Mutating a nanobody against a bacterial oxidase-like protein

The surface this nanobody covers is a patchwork of strands, short helical stretches and loops, with charged side chains lying beside aromatic and aliphatic ones. It belongs to a bacterial protein containing a pyridoxamine 5'-phosphate oxidase N-terminal domain.

Target sequence: MTDSDAAAAPGPPGPPGPMTTEEMEIFLAGGEVCRVSCLDDDGWPYAAPVWHEYSDGGFYLVGREESQWAIYMSRNPSTFICIDTVAVPQKVLVKGAAEVIERPNVGGKWVEIARRMSVRYLGEDGPKYLEPSLSDPRWLIFIRPKTIKTWRGNFSRLQ

Starting nanobody: QVQLVESGGGLVQAGDSLRLSCAASGRPVSTYSMGWFRQALGKEREFVAVIMPKTGNTYYTDSVKGRFTISRDNAKNTVYLQMNSLKPEDTAVYYCARREPGDDDGDPIGGRYDYWGQGTQVTVSS

Predicted complex (target, then binder):
Amino acid sequence: MTDSDAAAAPGPPGPPGPMTTEEMEIFLAGGEVCRVSCLDDDGWPYAAPVWHEYSDGGFYLVGREESQWAIYMSRNPSTFICIDTVAVPQKVLVKGAAEVIERPNVGGKWVEIARRMSVRYLGEDGPKYLEPSLSDPRWLIFIRPKTIKTWRGNFSRLQ
Amino acid sequence: QVQLVESGGGLVQAGDSLRLSCAASGRPVSTYSMGWFRQALGKEREFVAVIMPKTGNTYYTDSVKGRFTISRDNAKNTVYLQMNSLKPEDTAVYYCARREPGDDDGDPIGGRYDYWGQGTQVTVSS
């Protein structure tokens, strides 16, 4: 049995509680932006809304050469990711460590990841928004989870 | 209001060097991403080099790495492309271009180069 609609729809409703691995993967394949946090040079939290791709057991992030969050992660790998929705209460909370896969470059591994992100976040026309700037250097960063906490709930208990 | 004017092109032989200049009017070139692009006859325009505003870091297309150097002179508001060890395949019209820098963007979607010079011809004969 194949689930041809898994990427386009909210996951099926289930009882409140931790997500299964499949439920988490469906959620992470959707269009929700992650809130990534890192530490600035003075040790204060810094957070940014960032596009992500979950694969290989962790989170790929593609940063512009100037992106302050990528620069901070290159200096201190301690990070945390929050991804959530309100309409169907769901969250994925990740304590992780940033690994710089590629420092800023033009034409590196980030290109295909960014192309997939553009489709996932912007639809099938996404790549046409990316293509004009492929000459801009990008970081490729991988967040390796140390822990993952998940929750799926619903508002039915509020009635 | 912004003008980018390239100069320094010409006809040279393989192995020679040339230095292209891009004189900018308006705000300092150090506040923008400044790039060189080239277009050979019958081909699409391609990226050659960029210098970033905040870091001053430079990046190049693979075919020119080690041979070309982008730089800037902020006092003259000018960007340069030093082209060494020129090859016939470097023959093209070379364009200077300017793009607004990104900031704490969380997406890989970059900005557009919104200002372009008129181009300067570089022809490399064997």

All structures here are predictions, and effects on binding are read from their computed interface scores, not measured. Residues are numbered sequentially along each chain, without an antibody numbering scheme. Each step mutates the nanobody and is compared with the working design, the best so far.

1. What happens when asparagine 57 goes to glycine? In CDR2, Asn57 hydrogen-bonds to the target's Glu65. Predicted affinity decreases sharply, and no reliable complex emerges. Glycine has no side chain to donate that bond and may also loosen the loop.

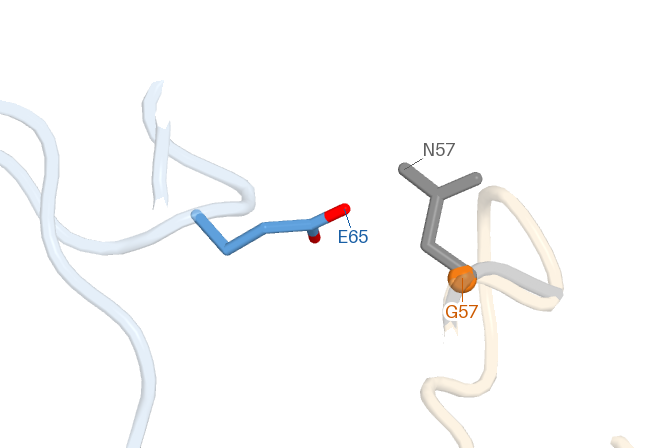
Asparagine 57 to glycine beside Glu65, with the old side chain gray, the new residue orange and target residues blue. Dashes in these pictures mark polar contacts in a single prediction; the text counts only contacts that most of the models share.

2. How does tyrosine 59 to glutamate fare? Tyr59, also in CDR2, hydrogen-bonds to the target's Glu65 and rests against it, Pro104, Asn105 and Pro137. The mutant is far inferior by the score and has no trustworthy pose. Losing the ring while setting an acid beside Glu65 probably explains it.

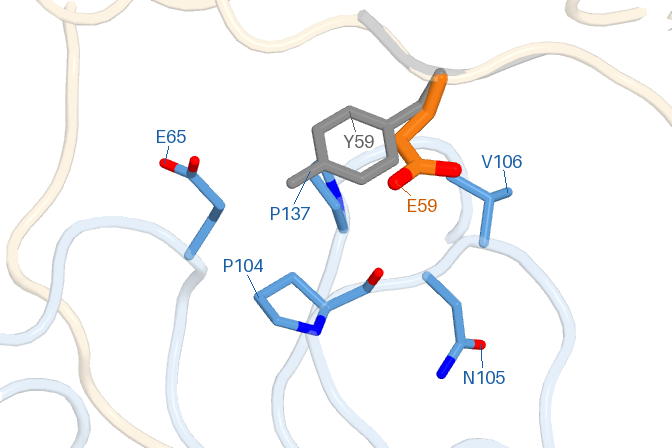
Tyrosine 59 to glutamate, with target Glu65, Pro104 and Pro137.

3. What about tyrosine 59 to valine, replacing that same ring and hydroxyl? It underperforms badly in silico, with its placement uncertain. Valine brings no charge, so repulsion cannot be the whole story at this position; it likely lacks the reach and the hydrogen bond.

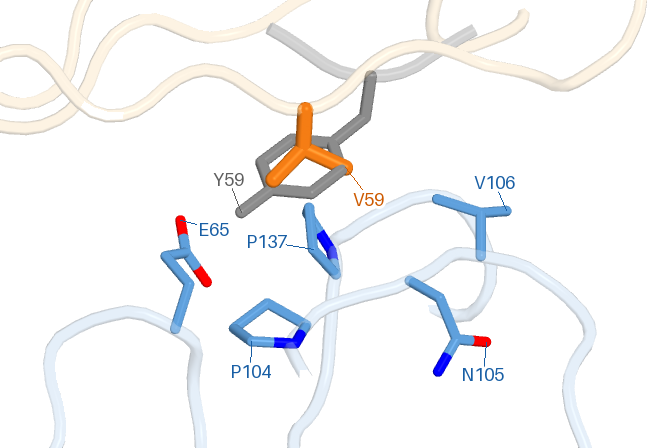
Tyrosine 59 to valine, with target Glu65, Pro104 and Pro137.

4. What does asparagine 57 to aspartate do to the link with the target's Glu65? Predicted affinity decreases steeply, and the docking is unreliable. Aspartate keeps the shape but trades a hydrogen-bond donor for a negative charge. As with glycine, the missing donor is a plausible cause.

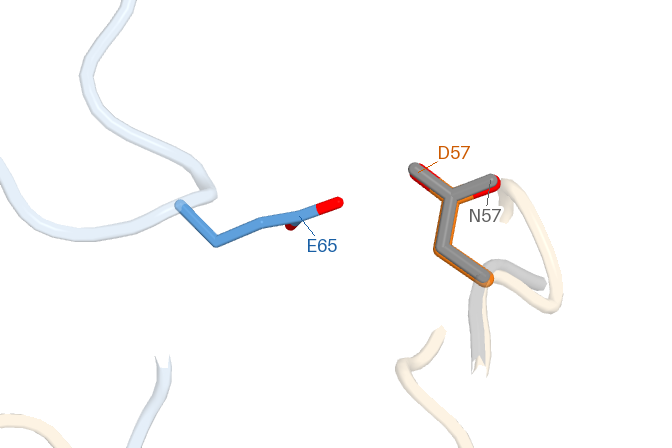
Asparagine 57 to aspartate, next to target Glu65.

5. Where does methionine 52 to histidine lead? This CDR2 methionine lies against the target's Glu65 and Pro137. The result is much inferior by the score, without a convincing complex. A stiff, polar ring may not fit where a flexible, greasy chain does.

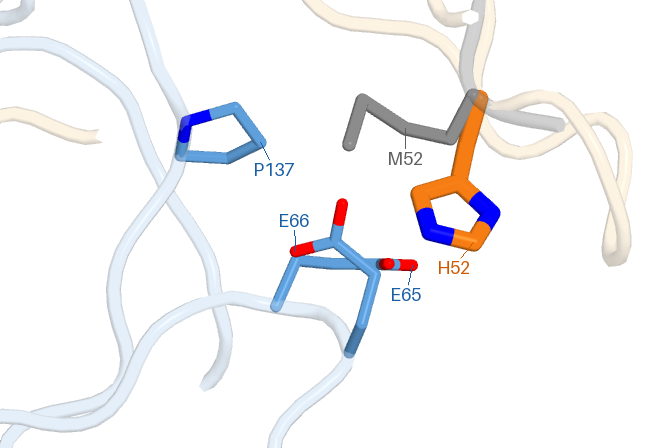
Methionine 52 to histidine, near target Glu65, Glu66 and Pro137.

6. And tyrosine 59 to tryptophan, in the spot between the target's Glu65 and prolines? This mutant underperforms by a wide margin in silico and finds no dependable pose. Being aromatic seems insufficient: tryptophan is bulkier and holds its donor in a different place.

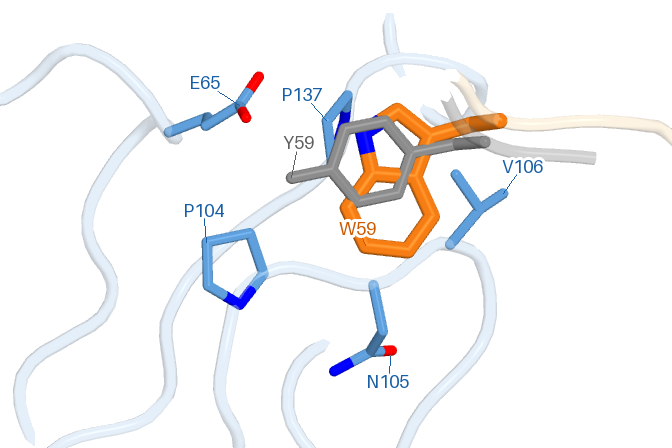
Tyrosine 59 to tryptophan, with target Glu65, Pro104 and Pro137.

7. In CDR3, what follows from glycine 102 to aspartate? The backbone of Gly102 hydrogen-bonds to the target's Glu66. Predicted affinity is about unchanged, so the starting sequence remains the working design. Asp102 forms a salt bridge with the target's Arg64, but the Glu66 bond goes, as does one from the nanobody's Asp105 to Ser67. The gains and losses may cancel.

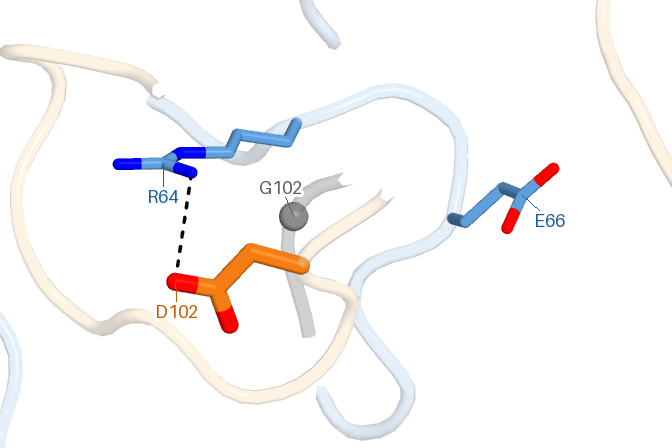
Glycine 102 to aspartate, with target Arg64 and Glu66.

8. What comes of proline 108 to aspartate? Pro108 in CDR3 nestles against the target's Trp51, Val62, Ala114 and Met117, and its backbone bonds to Arg138. The mutant outperforms in silico and becomes the working design. Asp108 touches and hydrogen-bonds to the target's Tyr129, while its backbone bonds to Arg64. Nearby, the nanobody's Asp105 takes over the Tyr46 bond from Asp104. Removing the rigid proline may let the whole loop settle differently.

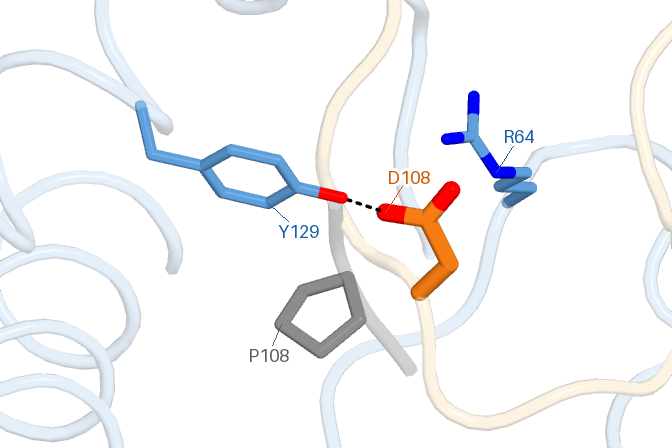
Proline 108 to aspartate, with target Arg64 and Tyr129.

9. Does proline 53 to tryptophan matter? This CDR2 proline makes no consistent contact with the target. The two designs are roughly level by the score, and proline stays. Trp53 only grazes the target's Glu66, so its bulk probably finds little to bury.

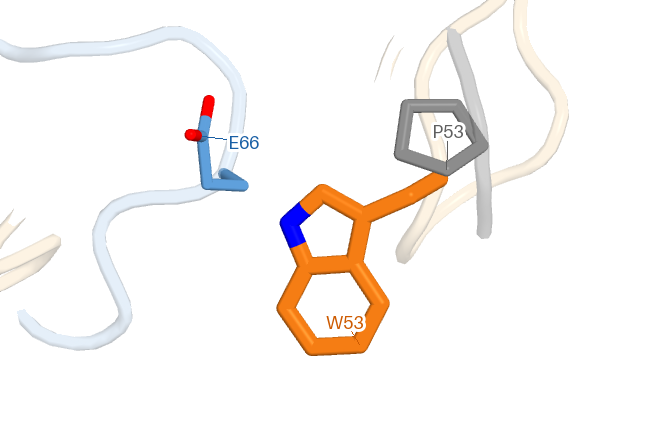
Proline 53 to tryptophan, near target Glu66.

10. How about isoleucine 109 to phenylalanine? Ile109 in CDR3 contacts the target's Trp51 and Leu130, with backbone bonds to Ser133 and Arg138. Predicted affinity increases, and the mutation is carried forward. Phe109 gives up the Arg138 bond but keeps the rest, adding packing against Val62, Ala114, Tyr129 and Arg138. The ring appears to fill a largely hydrophobic pocket, partly where Pro108 once sat.

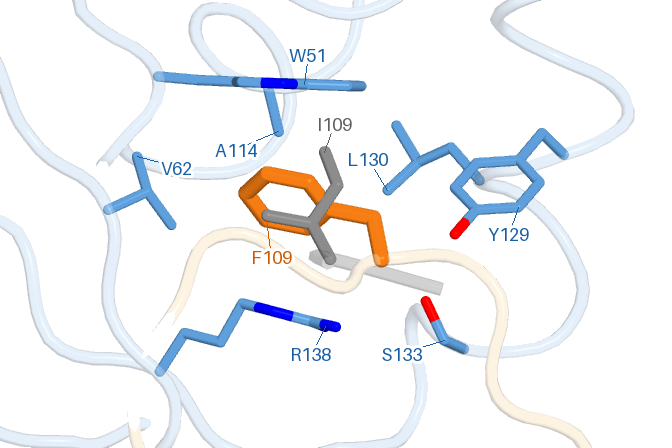
Isoleucine 109 to phenylalanine, among target Trp51, Val62, Ala114, Tyr129 and Leu130.

11. What is the effect of glycine 102 to tyrosine? Gly102 now just brushes the target's Arg64. The mutant performs about equally in silico and is not kept. Tyr102 leans on Arg64 and Glu66 and hydrogen-bonds to the latter. As with aspartate, extra contacts here seem to count for little.

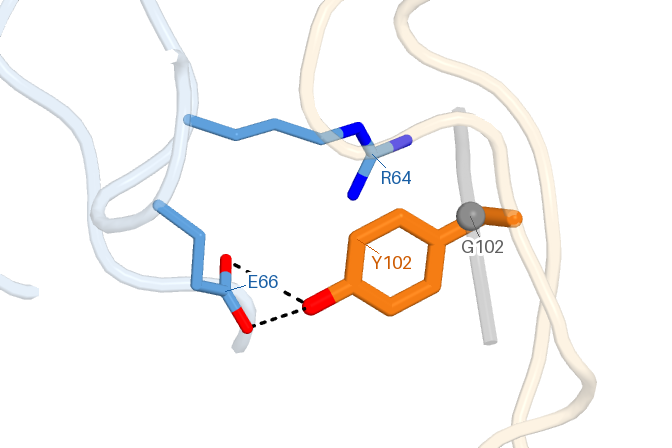
Glycine 102 to tyrosine, with target Arg64 and Glu66.

12. What if arginine 99 to lysine comes together with glycine 102 to serine? Arg99 in CDR3 packs and forms a salt bridge with the target's Asp136, but sits near the positive Arg64 and Arg138; Gly102 skims Arg64. The pair is superior by the score, and both join the working design. Lys99 keeps the bridge without the like-charge neighbors, Ser102 still only skims Arg64, and the backbones of the nanobody's Asp105 and Asp108 gain bonds to Trp69 and Tyr129, respectively. Reduced repulsion is plausible, but neither mutation is tested alone.

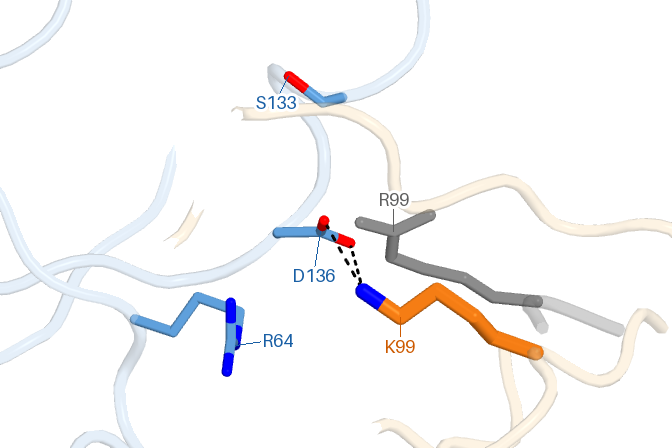
Arginine 99 to lysine, with target Arg64, Ser133 and Asp136.

13. How does tyrosine 59 to alanine play out in this background? Tyr59 still bonds to the target's Glu65 and packs against Pro104, Asn105 and Pro137. There is a large decrease in predicted affinity, and no credible pose. Like the other replacements, alanine presumably cannot supply both the fitted ring and the well-placed hydroxyl.

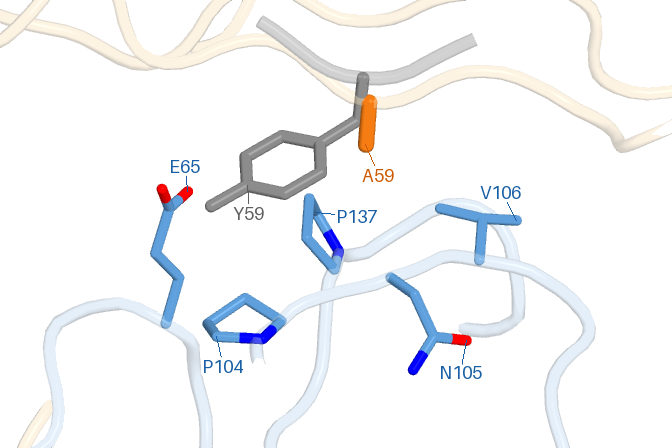
Tyrosine 59 to alanine, with target Glu65, Pro104 and Pro137.

14. What does aspartate 105 to threonine bring? Asp105 in CDR3 hydrogen-bonds to the target's Tyr46 and the backbone of Gln68 and Trp69, and touches Ser67. The mutant underperforms in silico. Thr105 makes only glancing contacts, probably because a hydroxyl cannot replace a carboxylate that accepts bonds from several directions.

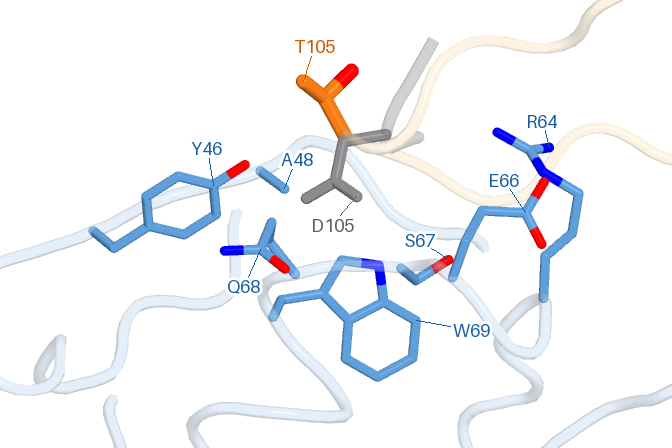
Aspartate 105 to threonine, with target Tyr46, Ser67, Gln68 and Trp69.

15. What about lysine 99 to arginine with glycine 106 to proline? Lys99 pairs with the target's Asp136, and Gly106 lightly touches Pro49 and Val50. This combination is inferior by the score. Arg99 bridges to Glu66 and Asp136 but again nears Arg64, against which Pro106 packs. The backbones of the nanobody's Asp104, Asp105 and Asp108 lose hydrogen bonds. Repulsion, a stiffened loop or both could be responsible.

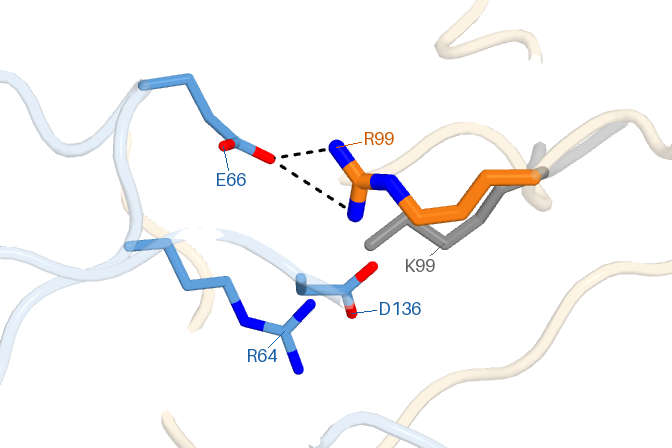
Lysine 99 to arginine, with target Arg64, Glu66 and Asp136.

16. Where does glycine 111 to arginine take the design? Gly111 in CDR3 has faint contact with the target's Ser133 and Asp136. Predicted affinity decreases. Arg111 gains a salt bridge to Glu66 but presses against the like-charged Arg64, and the loop's backbone bonds to Trp69 and Tyr129 disappear. Those costs likely outweigh the bridge.

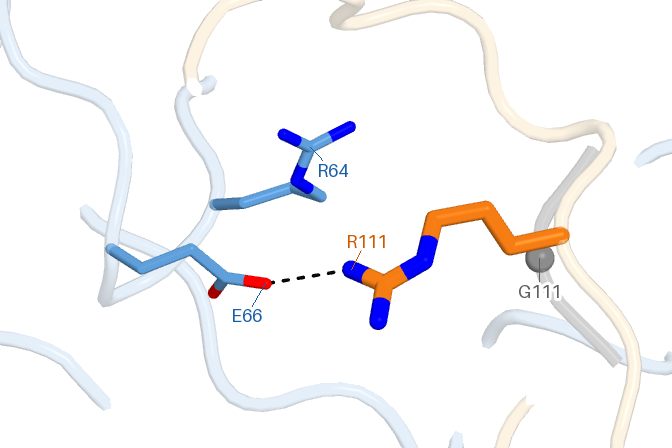
Glycine 111 to arginine, with target Arg64 and Glu66.

17. How do serine 102 to aspartate and phenylalanine 109 to isoleucine fare together? Ser102 grazes the target's Arg64, while Phe109 occupies the pocket by Trp51, now also reaching Met117. The double mutant underperforms in silico. Asp102 bridges to Arg64 but approaches the negative Asp136, and Ile109 no longer packs against Val62, Met117 or Arg138. Steps 7 and 10 point to the lost ring as the likelier cause, though in earlier backgrounds.

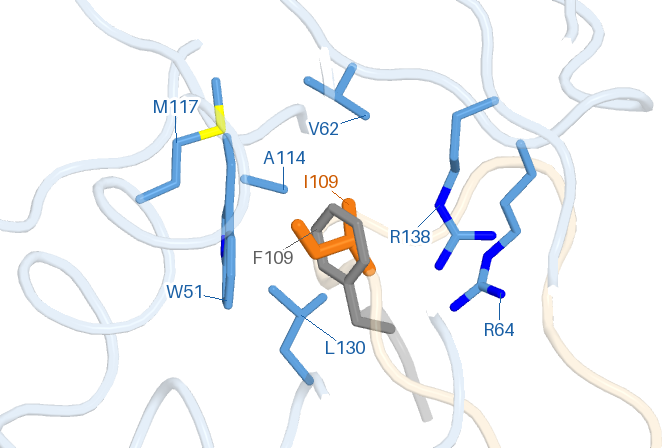
Phenylalanine 109 to isoleucine, among target Trp51, Val62, Ala114, Met117 and Leu130.

18. What happens with aspartate 107 to glycine? Asp107 in CDR3 forms salt bridges with the target's Arg64 and Arg138. The mutant is inferior by the score. Gly107 makes a backbone bond to Pro49, but the bridges vanish, along with bonds from the nanobody's Asp108 and Arg112 to Tyr129. The acid probably both offsets the arginines and steadies the loop.

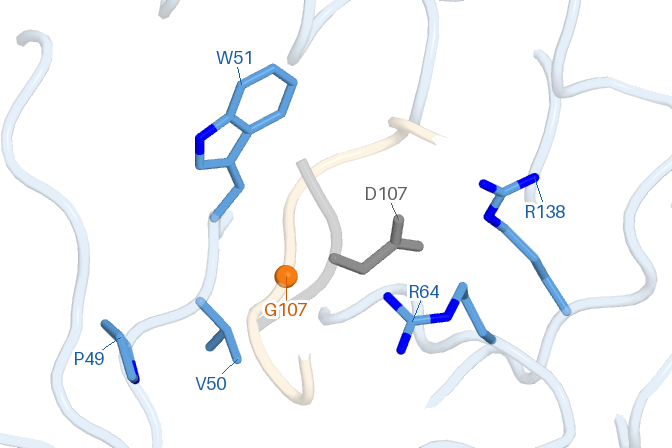
Aspartate 107 to glycine, with target Pro49, Arg64 and Arg138.

The best design overall is the one from step 12, carrying Lys99, Ser102, Asp108 and Phe109. It far outperforms the starting nanobody in silico, and its interface is predicted with confidence.

Final nanobody: QVQLVESGGGLVQAGDSLRLSCAASGRPVSTYSMGWFRQALGKEREFVAVIMPKTGNTYYTDSVKGRFTISRDNAKNTVYLQMNSLKPEDTAVYYCARKEPSDDDGDDFGGRYDYWGQGTQVTVSS

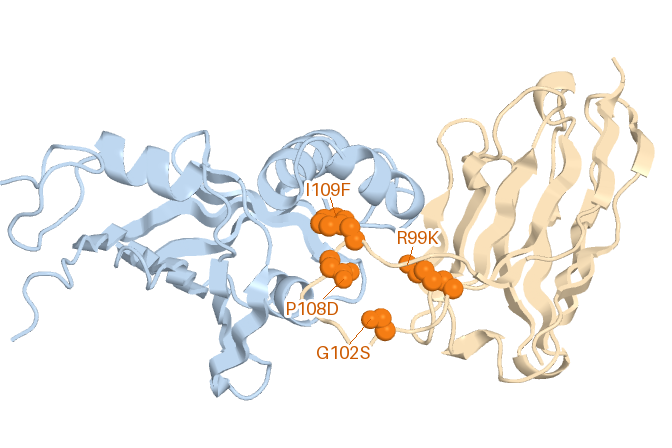
The final complex, with the target pale blue, the nanobody pale orange and the side chains that differ from the start as orange spheres.

So what does this target want? In CDR2, the predictions favor keeping Met52, Asn57 and Tyr59: a flexible nonpolar chain, a neutral donor and a hydroxyl-bearing ring around the target's Glu65 and Pro137. Framework Phe37 and Phe47 touch the target's Ser135 but are untested.

In CDR3, they favor phenylalanine at 109 for the Trp51 pocket, aspartate at 105 for Tyr46 and the nearby backbone, aspartate at 107 for Arg64 and Arg138, and aspartate over proline at 108. Position 99 offers a positive charge to the target's Asp136, with lysine tentatively preferred. Nanobody positions 53 and 102 look tolerant. The predictions argue against acids at 57 or 59, positive charge crowding the target's Arg64, and new contacts that come at the expense of the loop's hydrogen bonds to Trp69 and Tyr129.